# Side chains at a minibinder interface with single-stranded DNA-binding protein

The target is single-stranded DNA-binding protein from Bacillota.

Target sequence: MNKVMLIGRICNDLKKKYIGDSTVVQVSLAVQRRFKNSKNEYDTDFVQCELWGHNADFLEKNFSKGDMVAFEGAIRNNNYEKDGVKHYSNKIVVESVYFTGSTLMKKKQ

Starting binder: SEADLSLRDQFILRQGRYLARNYPNPTDRQRRRVGRLLEAFERRAARVTSDAELDALVAEAIARMDEVFRQ

Computed backbone of the complex, before any changes:
């Protein structure tokens, strides 16, 4: 089982890129933690997400930086090597994009 | 309570899935009406404390969403 569910705010301008006949959009999603830390503050996780094809097109058309969004997807490797050292990293490949109430209410255009 | 914060997120996901599956191309008016509706239900979902309450709230929100799209 490899399933990820995220609800958070889009942190970056959405720039659709073309790779062959496919489209891709990269998103940093700000997800607030449920519980306050020792300073009585909520920490935020910045989750790296990637959308392809119709999901990329849909997100770029219907959402903007600052919007709340719900994602379902899967965790994928995002490993890289720098200066001979292997770095193990992850990204979320988004499979489904959903509106929240606040984003549906926004006037677009 | 902290233990029930996940029920609100479950509400958001369930309603988001339903909207995407059943009404993928809303008009601007329908979008705004559903948006107002869901924001109100999301506030109610923050106070839900059981799976039974969540199921009832989801069913109510779906019925209201269906009414918007019957216009």
């Amino acid at each position: 089982m490899n399933k990820v569910m995220l609800i958070g705010r889009i942190c970056n301008d959405l720039k659709k890129k073309y790779i062959g006949d496919s489209t891709v959009v990269q998103v940093s999603l700000a997800v607030q933690r449920r519980f306050k830390n020792s300073k009585n503050e909520y920490d935020t996780d910045f989750v790296q997400c990637e959308l392809w094809g119709h999901n990329a097109d849909f997100l770029e058309k219907n959402f903007s930086k600052g919007d709340m969004v719900a994602f379902e997807g899967a965790i994928r490797n995002n490993n890289y090597e720098k200066d001979g050292v292997k770095h193990y990293s992850n990204k979320i490949v988004v499979e489904s994009v959903y509106f929240t109430g606040s984003t549906l209410m926004k006037k677009k255009q | 309570s902290e233990a029930d914060l996940s029920l609100r997120d479950q509400f958001i996901l369930r309603q988001g899935r339903y909207l995407a599956r059943n009404y993928p191309n809303p008009t601007d008016r329908q979008r705004r009406r559903v948006g107002r509706l869901l924001e109100a239900f999301e506030r109610r979902a923050a106070r839900v404390t059981s799976d039974a309450e969540l199921d009832a709230l989801v069913a109510e929100a779906i019925a209201r969403m269906d009414e918007v799209f019957r216009q």

Structures and outcomes alike are computed rather than measured, with each effect drawn from comparing predicted interfaces.

## Helices 1 and 2

Q: Trial 1 makes binder substitutions I12K, G16Q, L19A and L38E in the starting design, the reference. I12 rests on target I7 and L19 on target L104; G16 grazes target Y98 and F99, and L38 target G101 and L104. What follows?

A: The set is predicted to be strongly deleterious, with no reliable binding arrangement. Adding polar groups and trimming a leucine probably suit this greasy surface poorly.

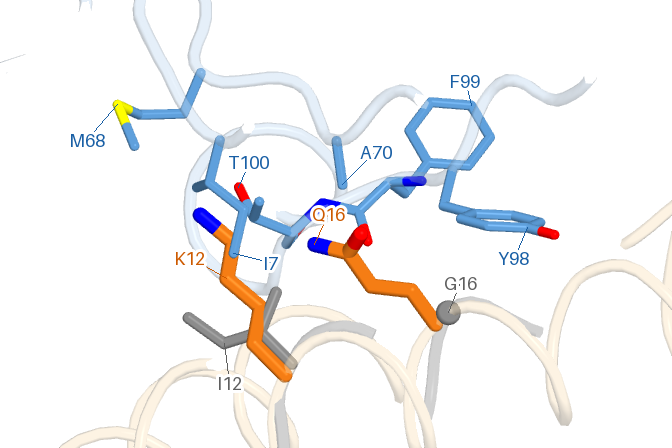
I12K and G16Q overlaid on the reference pose near target I7, Y98 and F99, with old side chains gray, new ones orange and target residues blue. These views use one predicted model apiece and draw its polar contacts as dashes; the text follows the consensus of the predictions, so the two can differ.

Q: Trial 2 combines R17P and R31T. Binder R17 forms a salt bridge with target E72 and lies against target Y98; binder R31 contacts target F99 and L104 and hydrogen-bonds to the latter's backbone. What is the effect?

A: Affinity is expected to fall sharply, and no dependable pose emerges. Proline may distort helix 1, while threonine lacks arginine's reach.

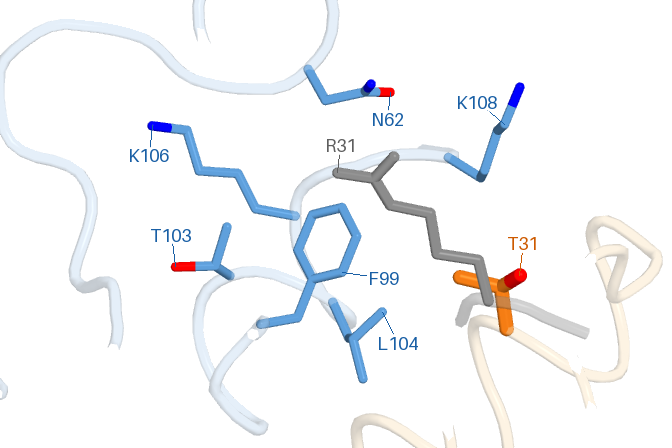
R31T beside target F99, T103 and L104.

Q: Trial 3 pairs R31Q with E42D. Binder R31 lies on target F99 and L104, and binder E42 hydrogen-bonds to the target's G101 backbone. How does it fare?

A: It is predicted to be highly deleterious, leaving the binder's placement uncertain. Both side chains stay polar but shorten, perhaps too much to reach their backbone partners.

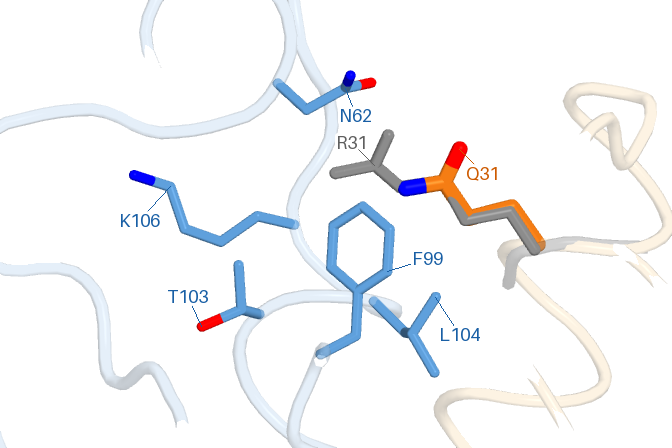
R31Q overlaid on the reference pose near target F99 and L104.

Q: Trial 4 introduces A3I, at a binder loop position without steady contact, and L19G, at the leucine touching target L104. What happens?

A: A large reduction in affinity is expected. Binder I3 only brushes target R34, and G19 has no steady partner. Contacts shift along helix 2, where R31 loses its bond to target L104. Glycine likely removes useful packing and loosens helix 1.

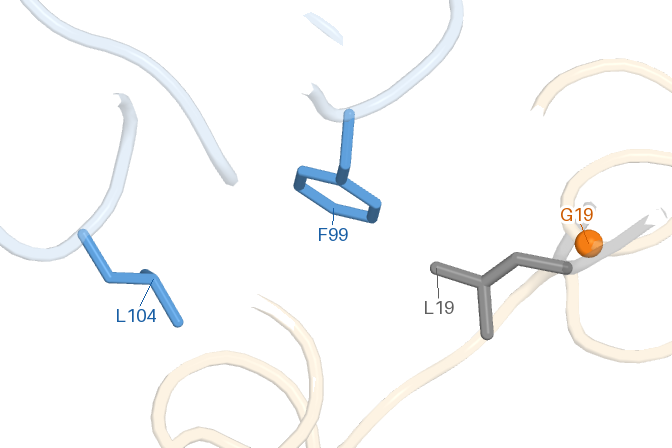
L19G with target F99 and L104.

Q: Trial 5 makes R17I, R31N, L38I and E42I. Binder R17, R31 and E42 bond to target E72, L104 and G101 respectively, while L38 skims the last two. What results?

A: The combination is predicted to be severely deleterious and yields no trustworthy pose. Isoleucine cannot replace the polar bonds at 17 and 42, though no single substitution can be blamed.

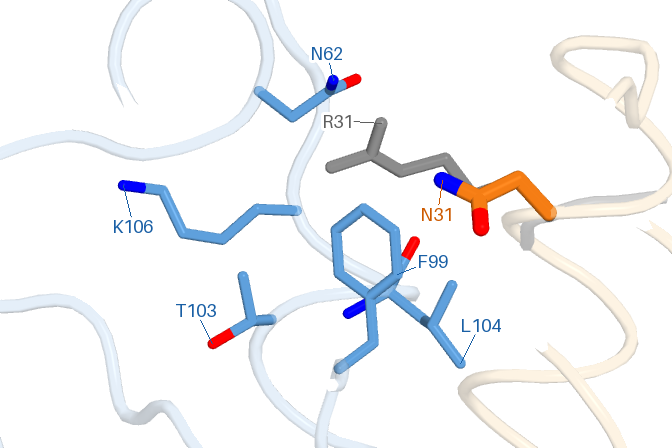
R31N overlaid on the reference pose near target F99 and L104.

Q: Trial 6 tests E2M and A20G. Binder E2 has no steady partner, and A20 sits against target Y98. What is the outcome?

A: Reduced affinity is expected. Neither new residue holds a contact, suggesting that alanine's methyl group, or its support of the helix, is useful.

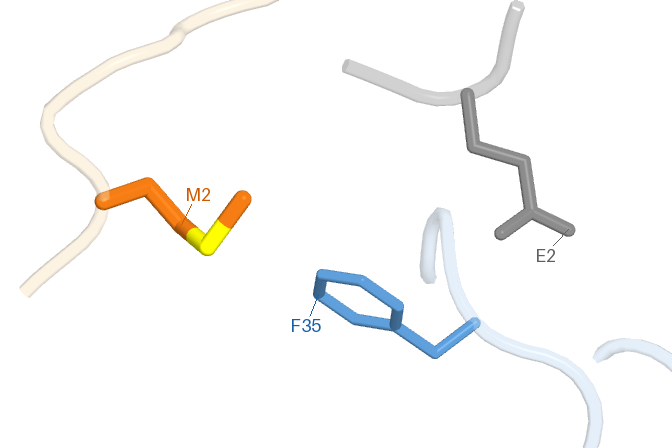
E2M near target F35, with the old binder overlaid on the new pose.

Q: Trial 7 brings L7Y, L19F, E39I and I62Q. Binder L7 and I62 lack steady contacts, L19 touches target L104, and E39 lies against target G101, S102 and M105. How does it compare?

A: The set is predicted to be beneficial, and all four substitutions enter the new reference. Binder F19 spans target F99 and L104, and V34 now meets the latter too. I39 keeps target G101 and S102, while Y7 and Q62 make no steady contact. Fuller hydrophobic packing plausibly helps, but no substitution is isolated.

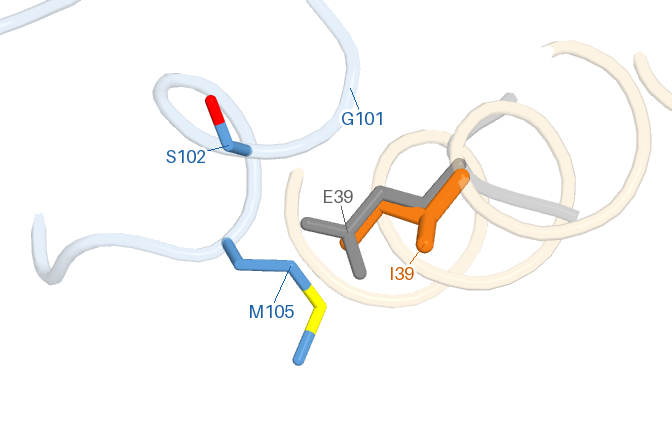
E39I beside target G101, S102 and M105.

## The N-terminal loop and the target's strands

Q: Trial 8 makes E2D, D9Y, P26L and R36E. Binder E2, D9 and R36 touch target M5, I7 and M105 respectively; P26 has no steady partner. What follows?

A: These substitutions are expected to reduce affinity. Binder Y9 and E36 keep the old partners, and D4 gains a salt bridge with target R34. However, position 2 leaves target M5, and V34 leaves target L104. The contacts give no clear cause.

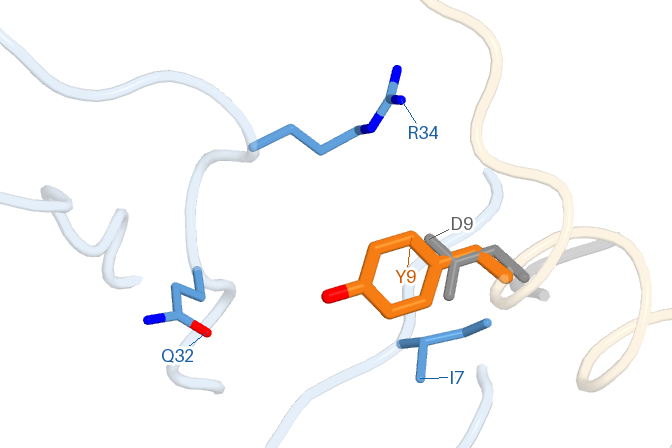
D9Y near target I7, Q32 and R34.

Q: Trial 9 combines D4E, G16P, F19M and R31S. Binder D4 hydrogen-bonds through backbone to target R34. G16 grazes target Y98 and F99, while F19 and R31 share target F99 and L104, with R31 also reaching target N62 and K108. What happens?

A: The prediction is strongly deleterious, without a credible pose. A mid-helix proline and the loss of arginine's reach are both plausible causes.

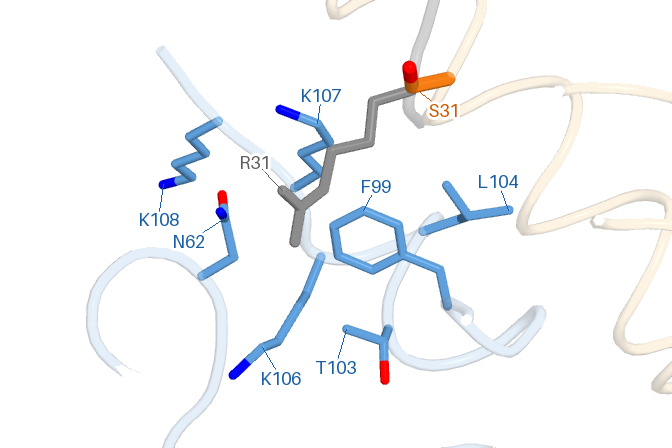
R31S among target N62, F99, L104 and K108.

Q: Trial 10 pairs D9M with R17Y. Binder D9 touches target I7, and R17 engages target E72 and Y98. What is the effect?

A: Affinity is expected to drop greatly. Binder M9 spreads over target M5, L6 and I7, but Y17 only skims target Y98, and A20 loses that partner. The extra packing apparently cannot offset the missing salt bridge and other lost contacts.

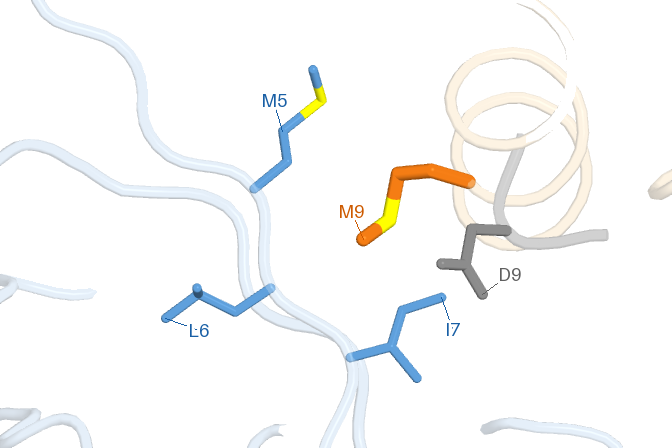
D9M against target M5, L6 and I7.

## Helix 2 beside target F99 to M105

Q: Trial 11 introduces L38H and E42S. Binder L38 lightly touches target G101 and L104, and E42 bonds to the target's G101 backbone. How does it fare?

A: The pair is predicted to be highly deleterious. Binder H38 packs against both neighbours, but S42 has no steady contact and I39 leaves target S102. Serine is probably too short to keep the bond.

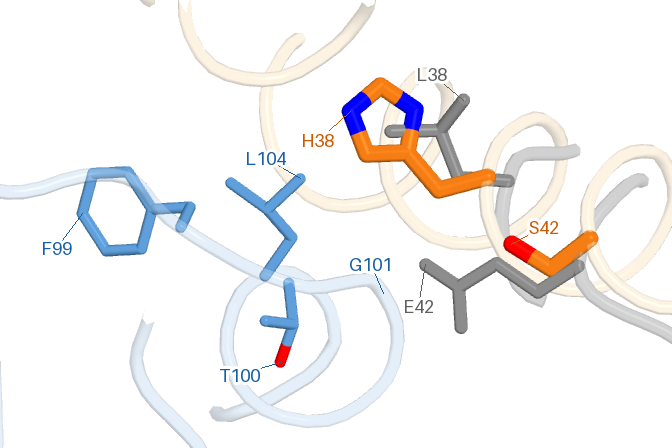
L38H and E42S near target G101 and L104.

Q: Trial 12 makes F19L, P26K, R31F and G35E. Binder F19 and R31 cover target F99 and L104, P26 lacks a steady partner, and G35 grazes target G101, L104 and M105. What results?

A: A steep loss of affinity is expected, with no convincing pose. Phenylalanine cannot make arginine's hydrogen bonds, and glutamate may crowd position 35. L19 alone is an unlikely explanation, since the starting design docks with it.

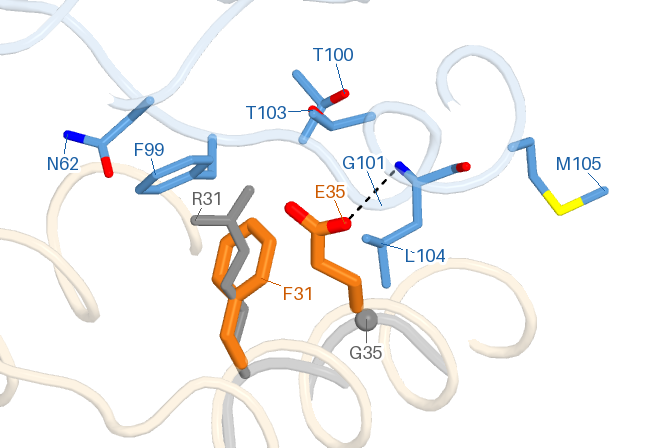
R31F and G35E near target F99, G101, L104 and M105.

## The edges of the interface

Q: Trial 13 tests L13E and D28E. Binder L13 rests on target M5, and D28 brushes target K108. What is the outcome?

A: It is predicted to be deleterious. Binder E13 still touches target M5 but sits near target E72, so repulsion is a likely cost. E28 only skims target K107 and K108.

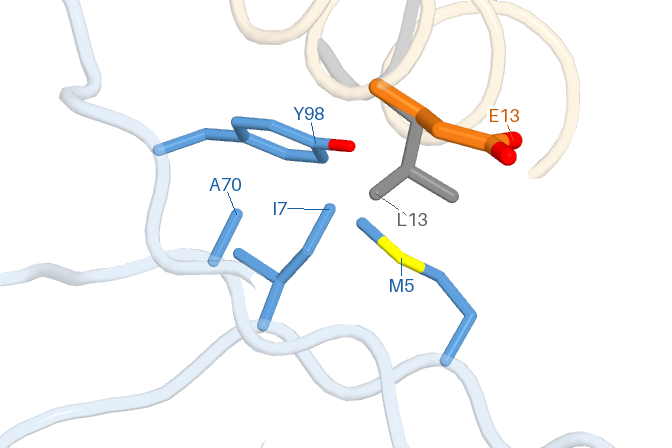
L13E among target M5, I7 and Y98.

Q: Trial 14 brings S1M, E2N, D4Q and L38V. Binder S1 grazes target M5 and E2 rests on it; D4 has a backbone bond to target R34, and L38 skims target G101 and L104. What follows?

A: The effect is predicted to be about neutral, and the reference stays. Binder M1 and N2 have no steady partners, and Q4 only brushes target R34. V38 packs against target G101 and L13 gains target I7, perhaps balancing the losses.

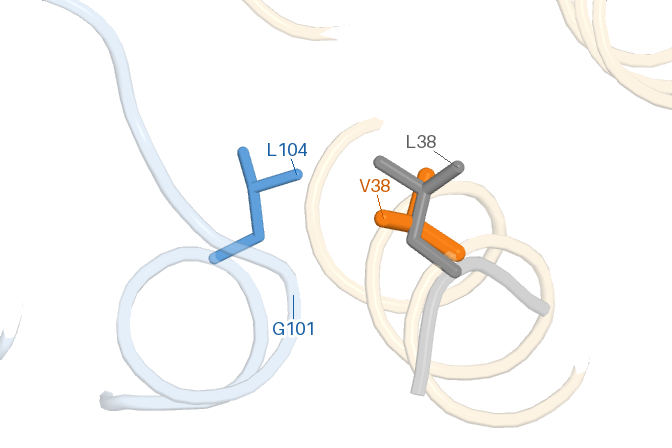
L38V beside target G101 and L104.

Q: Trial 15 combines R31P and E42Q. Binder R31 bonds to target N62 and contacts target F99, L104 and K108; E42 bonds to target G101. What happens?

A: The pair is expected to reduce affinity severely. Binder P31 meets target K107 and Q109 instead, and Q42 only grazes target T100 and G101. Losing both hydrogen bonds probably outweighs the new packing.

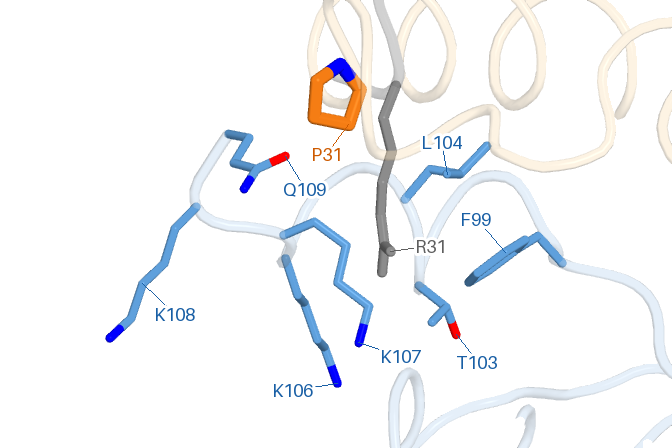
R31P near target F99, L104, K107 and Q109.

Q: Trial 16 pairs E2Q with D9N. Binder E2 touches target M5, and D9 touches target I7. How does it compare?

A: Enhanced affinity is expected, and both substitutions join the reference. Binder Q2 makes a backbone hydrogen bond to target Y42, N9 keeps target I7, and D4 packs on target R34 and F35, forming a salt bridge with the arginine. A small neutral amide may suit position 9, but charge removal alone is no guarantee, given the tyrosine and methionine variants.

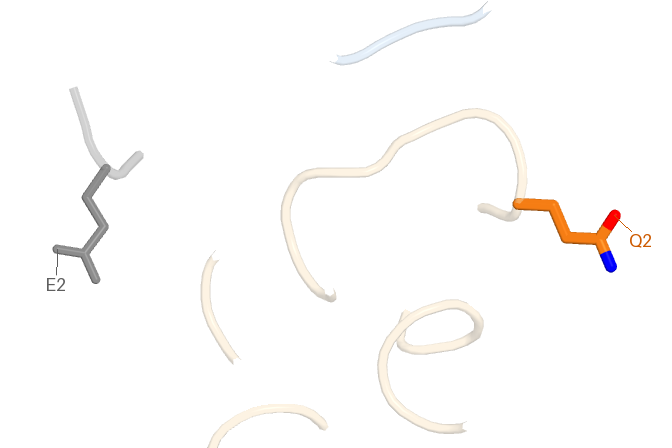
E2Q with the old binder overlaid on the new pose and no target residue near enough to draw.

## Around target E72, Y98 and F99

Q: Trial 17 makes R17Q and G35Q. Binder R17 pairs with target E72 and lies on target Y98, while G35 grazes target G101, L104 and M105. What results?

A: The prediction is deleterious. Binder Q17 keeps both partners but trades the salt bridge for a hydrogen bond. Q35 bonds to target T103 and the T100 backbone, while F19 loses target L104. Lost charge pairing or displaced packing may outweigh the new bonds.

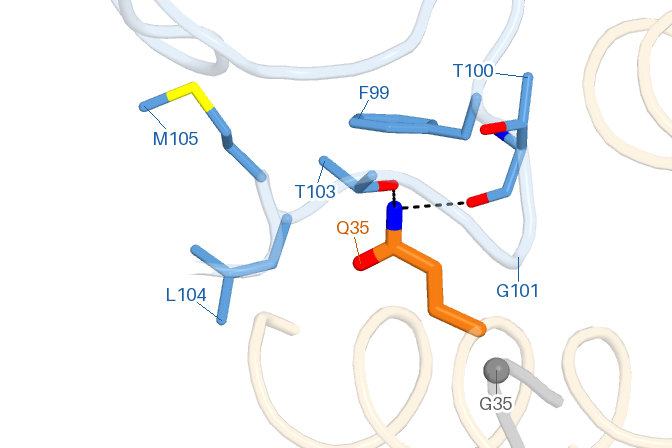
G35Q near target T100, T103 and L104.

Q: Trial 18 introduces D4I and F19W. Binder D4 forms a salt bridge with target R34 and touches target F35; F19 spans target F99 and L104. What is the effect?

A: Affinity is expected to decline sharply. Binder I4 has no steady contact, L5 and S6 lose their hold on target R34, and W19 keeps only target L104. The N-terminal segment seems to come loose, and tryptophan may be too bulky.

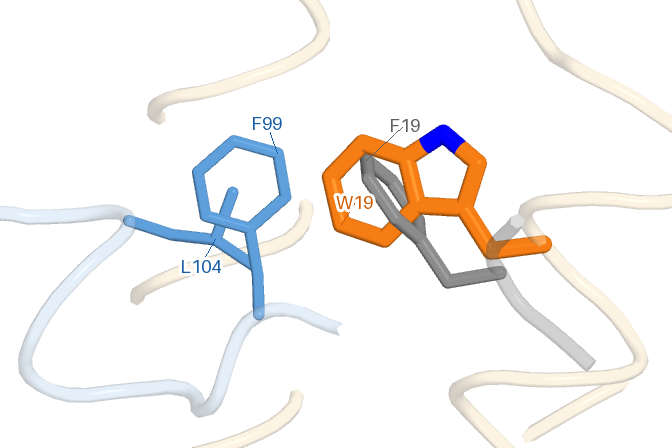
F19W with target F99 and L104.

Q: Trial 19 makes L13A, V34I, R36L and E42R. Binder L13 contacts target M5, E72 and Y98; V34, R36 and E42 meet target L104, M105 and G101 respectively. How does it fare?

A: The set is predicted to be strongly deleterious. The binder docks differently: A13 has no steady partner, I34 meets target T100, L36 meets target I7, and R42 forms a salt bridge with target E72. These contacts apparently cannot replace the original ones.

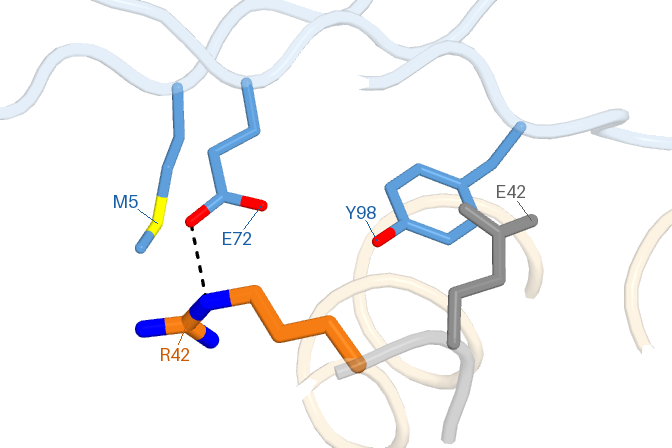
E42R near target M5, E72 and Y98, with the old binder overlaid on the new pose.

## What this target wants from a binder

The best design, from trial 16, carries E2Q, L7Y, D9N, L19F, E39I and I62Q. Its interface is confidently modelled, and its predicted affinity is far above that of the start.

Final binder: SQADLSYRNQFILRQGRYFARNYPNPTDRQRRRVGRLLIAFERRAARVTSDAELDALVAEAQARMDEVFRQ

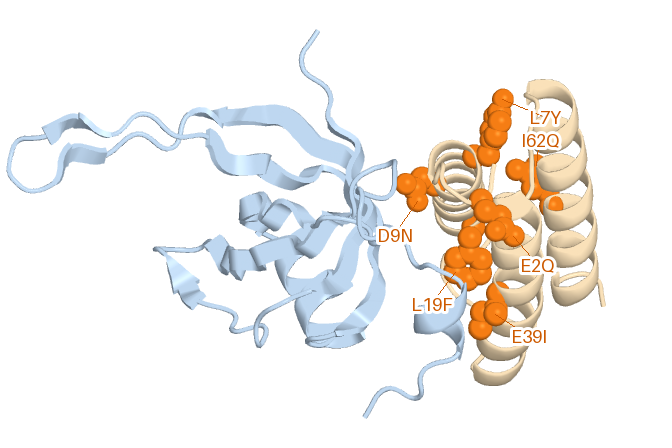
The final complex, with target pale blue, binder pale orange and side chains that differ from the start as orange spheres.

The predictions favor hydrophobic binder residues along the target's strands: I12 on target I7, L13 on target M5 and Y98, and A20 on target Y98. Binder F19 and V34 cover target L104, with F19 also reaching target F99, and I39 lies on target G101 and S102.

They also favor three long, charged binder side chains: R17 for target E72, R31 for target F99 and the T103 and L104 backbone, and E42 for the target's G101 backbone. Every variant replacing one of these is predicted to be deleterious, although always alongside other substitutions. Near the binder's N-terminus, the preferred combination is Q2 and N9, with acidic D4 beside target R34.

The predictions argue against proline within the contact helices, glycine at binder positions 19 or 20, an acid at 13 near target E72, and larger residues in place of G16 or G35. New contacts are not expected to help when they come at the cost of these anchors.